# Side-chain replacements in a nanobody against a Loigolactobacillus metal-sensing repressor

This site poses a problem of mixed chemistry. It is largely helical, with arginines and lysines lying close to small, polar and hydrophobic residues, all of which a binder has to accommodate together. The target was a metal-sensing transcriptional repressor from Loigolactobacillus, possibly just one domain of it, and the binder was a nanobody (VHH).

Target sequence: MTNEQLLNRLKRAEGQLRGIQNMVLTQRTPQDVLIQLTAVRSTIDKTMRLILAANVQAALTKTELSPETQKQVATALALIEKIH

Starting nanobody: QVQLVESGGGLVQAGASLRLSCAASGSSLSSVNVDFGWYRQAPGKQRELVAAINWGFGSTNYADSVKGRFTISRDRAKNMVYLQMNSLKPEDTAVYYCNFELVTPYYDEESWGQGTQVTVSS

All structures and binding effects here were computed, not measured. Numbering runs sequentially along each chain rather than following an antibody scheme. Each round tested one replacement against the baseline, the best design up to that point.

## Round 1: F57T

The nanobody's Phe57, in CDR2, lay against target Gln16, Gly19, Ile20 and Met23. With threonine there, the design was a poorer predicted binder. It could not be placed reliably on the target, so its contacts are unknown. A glycine leaves room on a helix surface for a flat ring, and threonine was probably too small to cover this patch.

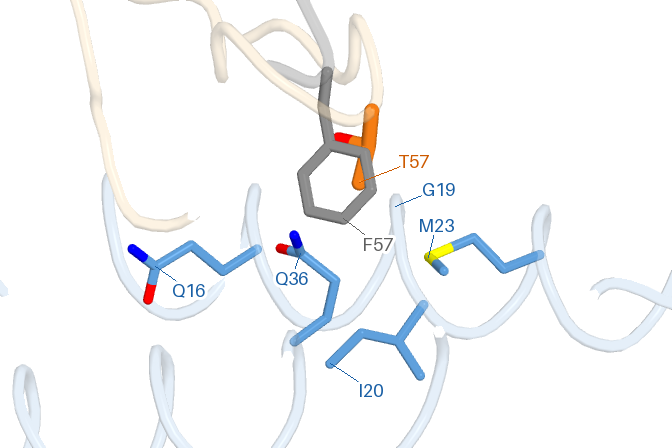
F57T beside target Gln16, Gly19, Ile20, Met23 and Gln36, with the old side chain gray, the new one orange and target residues blue. Here and below, any dashes link polar atoms that lie close in one sampled model; the text counts only contacts that most of the models share.

## Round 2: D35E

Asp35, in CDR1, rested against target Arg12 and formed a salt bridge with it. Lengthening it to glutamate was predicted to strengthen binding, and this design became the baseline.

Glu35 kept both interactions. Nearby, the nanobody's Asn33 gained hydrogen bonds to target Arg12, Gln16 and the Ala39 backbone, while its Glu101 lost some close contact with Arg12. The extra methylene may have let the charges pair at a spacing that better suited the rest of CDR1.

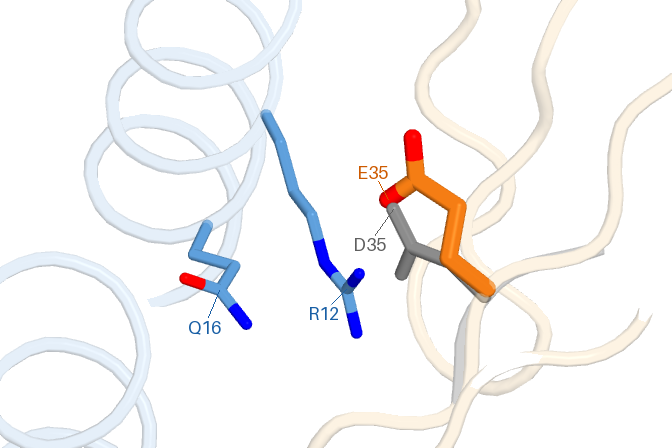
D35E with target Arg12 and Gln16.

## Round 3: D108I

Asp108, in CDR3, formed salt bridges with target Lys46 and Arg49, leaned on Lys46 and hydrogen-bonded to His84. The isoleucine variant was predicted to bind far worse, and no trustworthy binding pose emerged. Isoleucine can neither pair with a charge nor hydrogen-bond through its side chain, so it likely left this basic patch without a partner.

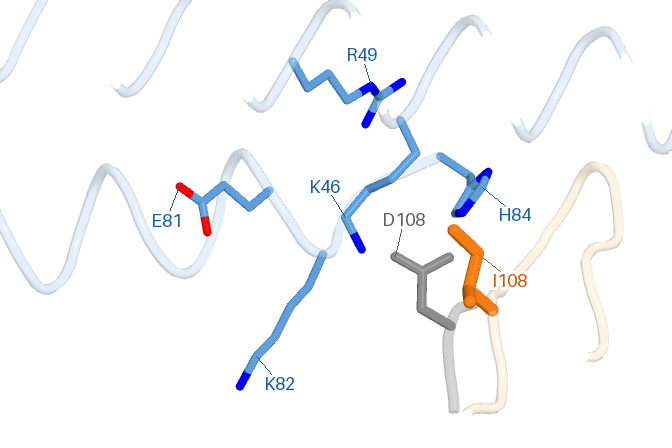
D108I with target Lys46, Arg49, Glu81, Lys82 and His84.

## Round 4: T104I

Thr104, also in CDR3, had a backbone hydrogen bond with target His84. Changing it to isoleucine gave a poorer predicted binder.

That bond survived, and the nanobody's Tyr106 came to rest against His84. However, its Pro105 and Asp108 lost backbone hydrogen bonds with His84, and Asp108 no longer leaned on target Lys46. The bulkier side chain may have shifted the loop at its neighbors' expense.

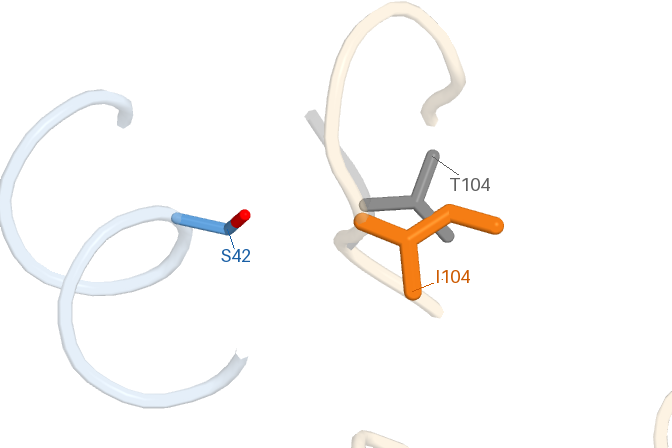
T104I with target Ser42.

## Round 5: Y107F

Tyr107 in CDR3 had a backbone hydrogen bond with target His84. Removing its hydroxyl left predicted binding about the same, and the baseline stayed. Phe107 only grazed His84, while the nanobody's Val32 picked up contact with target Ile35. The hydroxyl apparently contributed little.

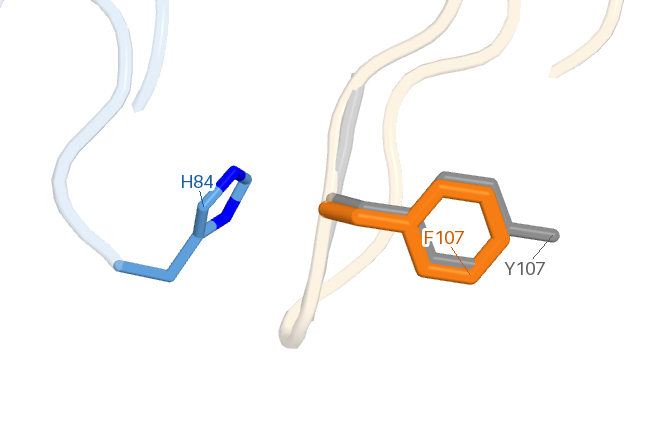
Y107F with target His84.

## Round 6: V34R

Val34, in CDR1, made only marginal contact with target Arg12. Arginine in its place underperformed in silico. Arg34 found no consistent partner on the target, and the hydrogen bond from the nanobody's Asn33 to Arg12 disappeared. A long cation may have disturbed the loop or been unwelcome near Arg12.

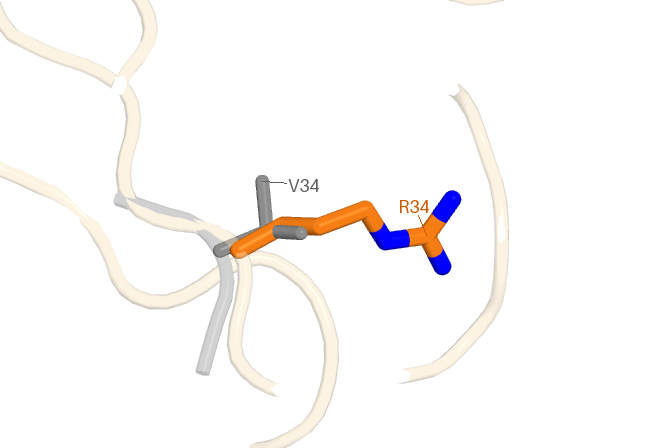
V34R, with no target residue close enough to be drawn.

## Round 7: N61T

Asn61, in CDR2, sat against target Lys11. Threonine here was predicted to weaken binding sharply. The modelled complex was too uncertain for its contacts to explain why. One possibility is that a short side chain branching at the beta carbon fitted poorly against the lysine.

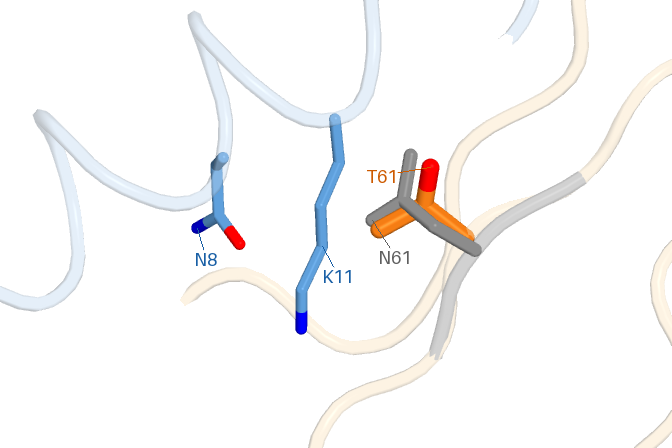
N61T, laid onto the earlier design's pose, with target Asn8 and Lys11.

## Round 8: E35Q

The nanobody's Glu35 lay along target Arg12 and formed a salt bridge with it. Glutamine, similar in shape but neutral, was predicted to bind worse. It still touched Arg12, but the salt bridge was gone. Together with round 2, this suggested that both reach and negative charge mattered here.

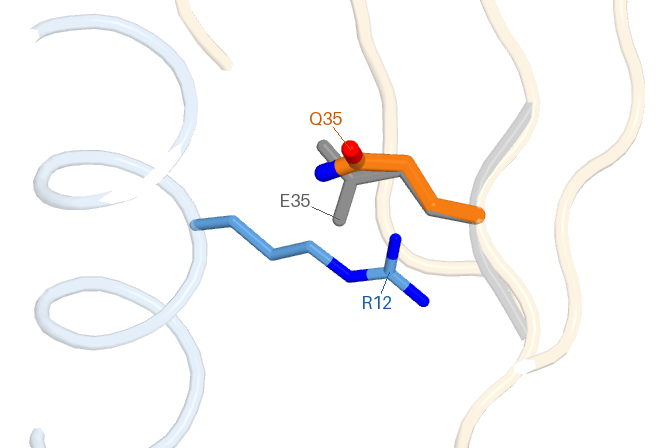
E35Q with target Arg12.

## Round 9: N61L

This round returned to the nanobody's Asn61, next to target Lys11, and substituted leucine. The result was a better predicted binder and became the baseline, now carrying D35E/N61L.

Leu61 kept the Lys11 contact, and the nanobody's Val32 gained one with target Ile35. In CDR3, Glu101 and Pro105 lost backbone hydrogen bonds with target Arg12 and His84 respectively, and Asp108 stopped leaning on Lys46. Lysine's stem is hydrocarbon, which plausibly suited leucine. Leucine also branches at the gamma carbon, as asparagine does and threonine does not, so shape may have counted too.

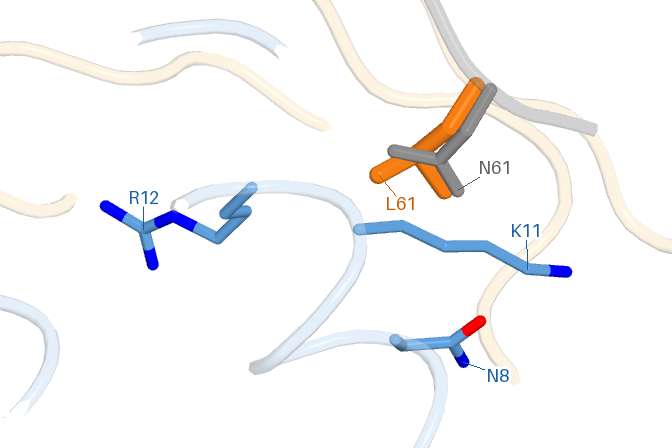
N61L with target Asn8, Lys11 and Arg12.

## Round 10: Y106D

Tyr106, in CDR3, had a backbone hydrogen bond with target His84. Aspartate made no real difference to predicted binding and was not kept. Asp106 merely brushed His84, which suggested that neither the ring nor that bond was essential.

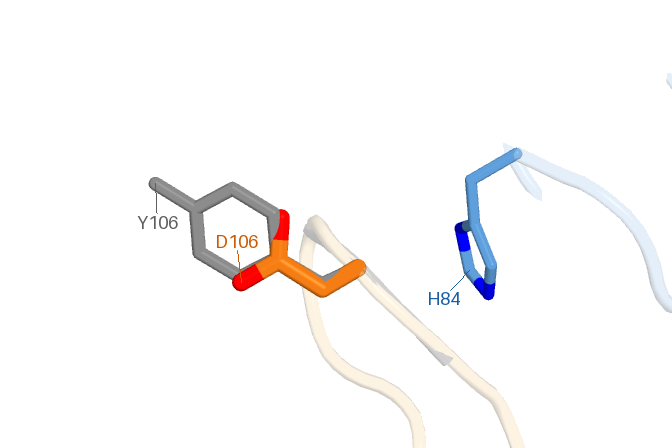
Y106D with target His84.

## Round 11: G56F

Gly56, in CDR2, had no regular contact with the target. The phenylalanine variant performed about as well as the baseline in silico and was set aside. Its ring did reach target Gln36, but that polar surface may have offered too little to make the contact worthwhile.

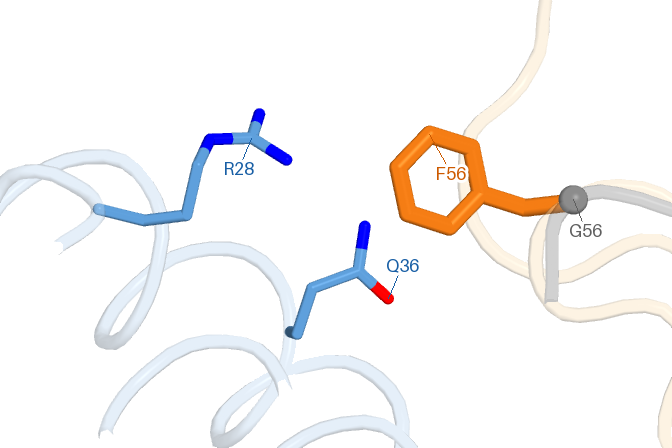
G56F with target Arg28 and Gln36.

## Round 12: D108G

In this baseline, the nanobody's Asp108 formed salt bridges with target Lys46 and Arg49, and both touched and hydrogen-bonded to His84. Glycine made it a far poorer predicted binder.

Gly108 retained only a backbone hydrogen bond with His84. The nanobody's Tyr39 gained a hydrogen bond to target Arg12 and its Pro105 met Thr38, evidently without compensating. Since bulky isoleucine and tiny glycine both fared badly, the missing carboxylate was the likeliest cause.

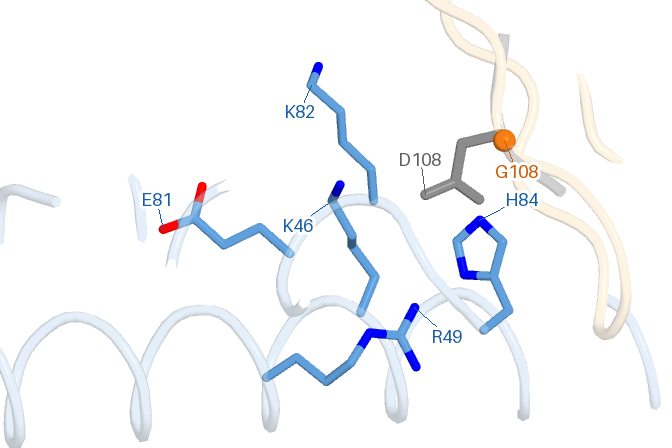
D108G with target Lys46, Arg49, Glu81, Lys82 and His84.

## Round 13: Y107F

Y107F was tried again on the newer baseline, where the nanobody's Tyr107 only skimmed target His84. Predicted binding was essentially unchanged, so tyrosine stayed. Phe107 touched His84 just as lightly, again implying a dispensable hydroxyl.

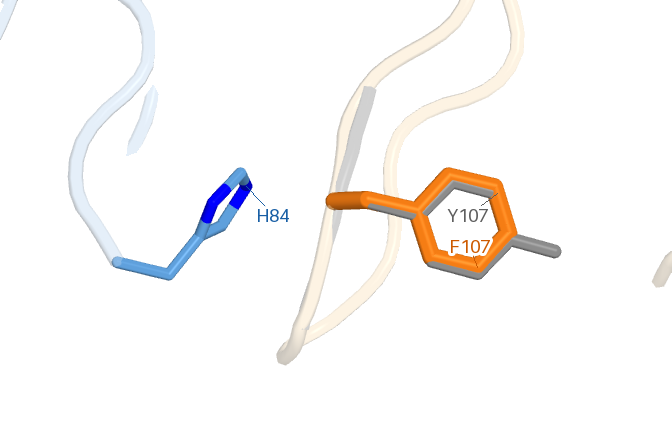
Y107F on the D35E/N61L baseline, with target His84.

## Round 14: Y106K

The nanobody's Tyr106, with its backbone hydrogen bond to target His84, was changed to lysine. This variant was level with the baseline in silico and was not adopted. The bond persisted, and the nanobody's Asp108 settled against target Lys46 again. With opposite charges both tolerated, this side chain probably had little role in the interface.

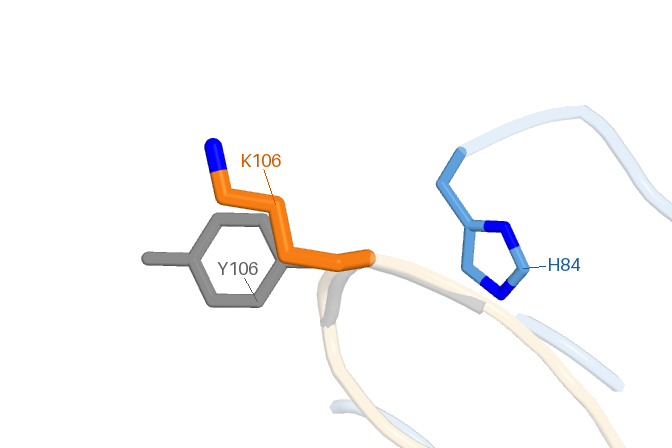
Y106K with target His84.

## Round 15: Y106Q

Glutamine then replaced the same Tyr106, whose link to target His84 ran through the backbone. Predicted binding neither improved nor declined appreciably, and the baseline stood. The contacts followed the lysine pattern, as might be expected when an interaction needs no particular side chain.

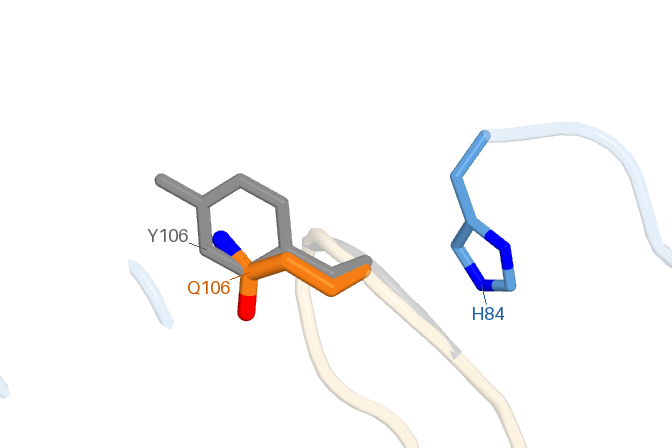
Y106Q with target His84.

## Round 16: F57Y

The nanobody's Phe57 now covered target Gln16, Gly19, Ile20, Met23 and Gln36. Adding a hydroxyl to make tyrosine was predicted to weaken binding greatly.

Tyr57 hydrogen-bonded to Gln36 but lost Ile20. The nanobody's Val32 moved from target Ile35 to Gln36, Asn33 lost its hydrogen bond to target Thr43, and Tyr106 lost its backbone bond with His84. Accommodating the hydroxyl probably displaced the ring and nudged the whole binder. Given the threonine result, this patch seemed to need a side chain both large and nonpolar.

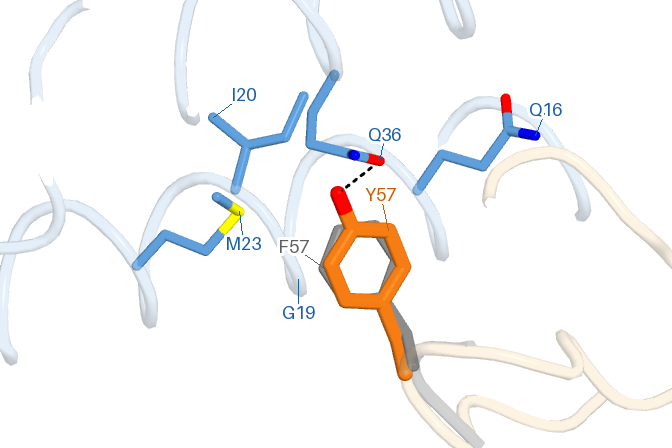
F57Y with target Gln16, Gly19, Ile20, Met23 and Gln36.

## The resulting design

The best design was D35E/N61L, a far better predicted binder than the start, with a confidently modelled interface.

Final nanobody: QVQLVESGGGLVQAGASLRLSCAASGSSLSSVNVEFGWYRQAPGKQRELVAAINWGFGSTLYADSVKGRFTISRDRAKNMVYLQMNSLKPEDTAVYYCNFELVTPYYDEESWGQGTQVTVSS

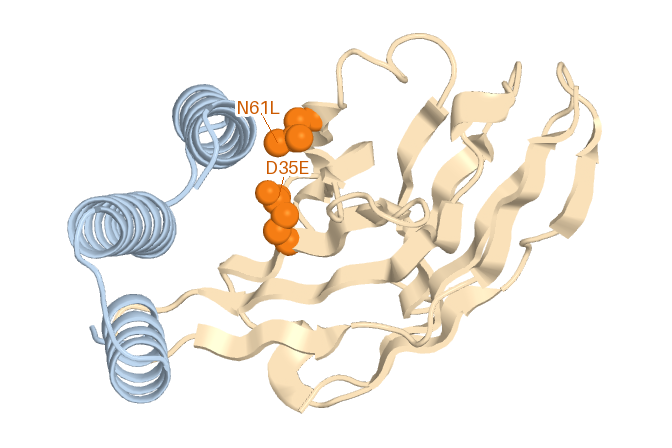
The whole final complex, with the target pale blue, the binder pale orange and the side chains that differ from the start as orange spheres.

## What this target wants from a binder

The predictions favored acidic side chains facing the target's basic patches: binder Glu35 against Arg12, and Asp108 against Lys46 and Arg49. They favored nonpolar ones elsewhere, with Phe57 over the target's Gly19, Ile20 and Met23, and Leu61 along Lys11. The binder's Asn33 hydrogen bonds and Glu101 salt bridges with target Arg9 and Arg12 also supported the modelled interface, though neither position was varied.

Binder positions 56, 106 and 107 tolerated the replacements tried, with no predicted gain. The predictions argued against removing the charge at 35 or 108, shrinking or hydroxylating Phe57, and placing threonine at 61, arginine at 34 or isoleucine at 104.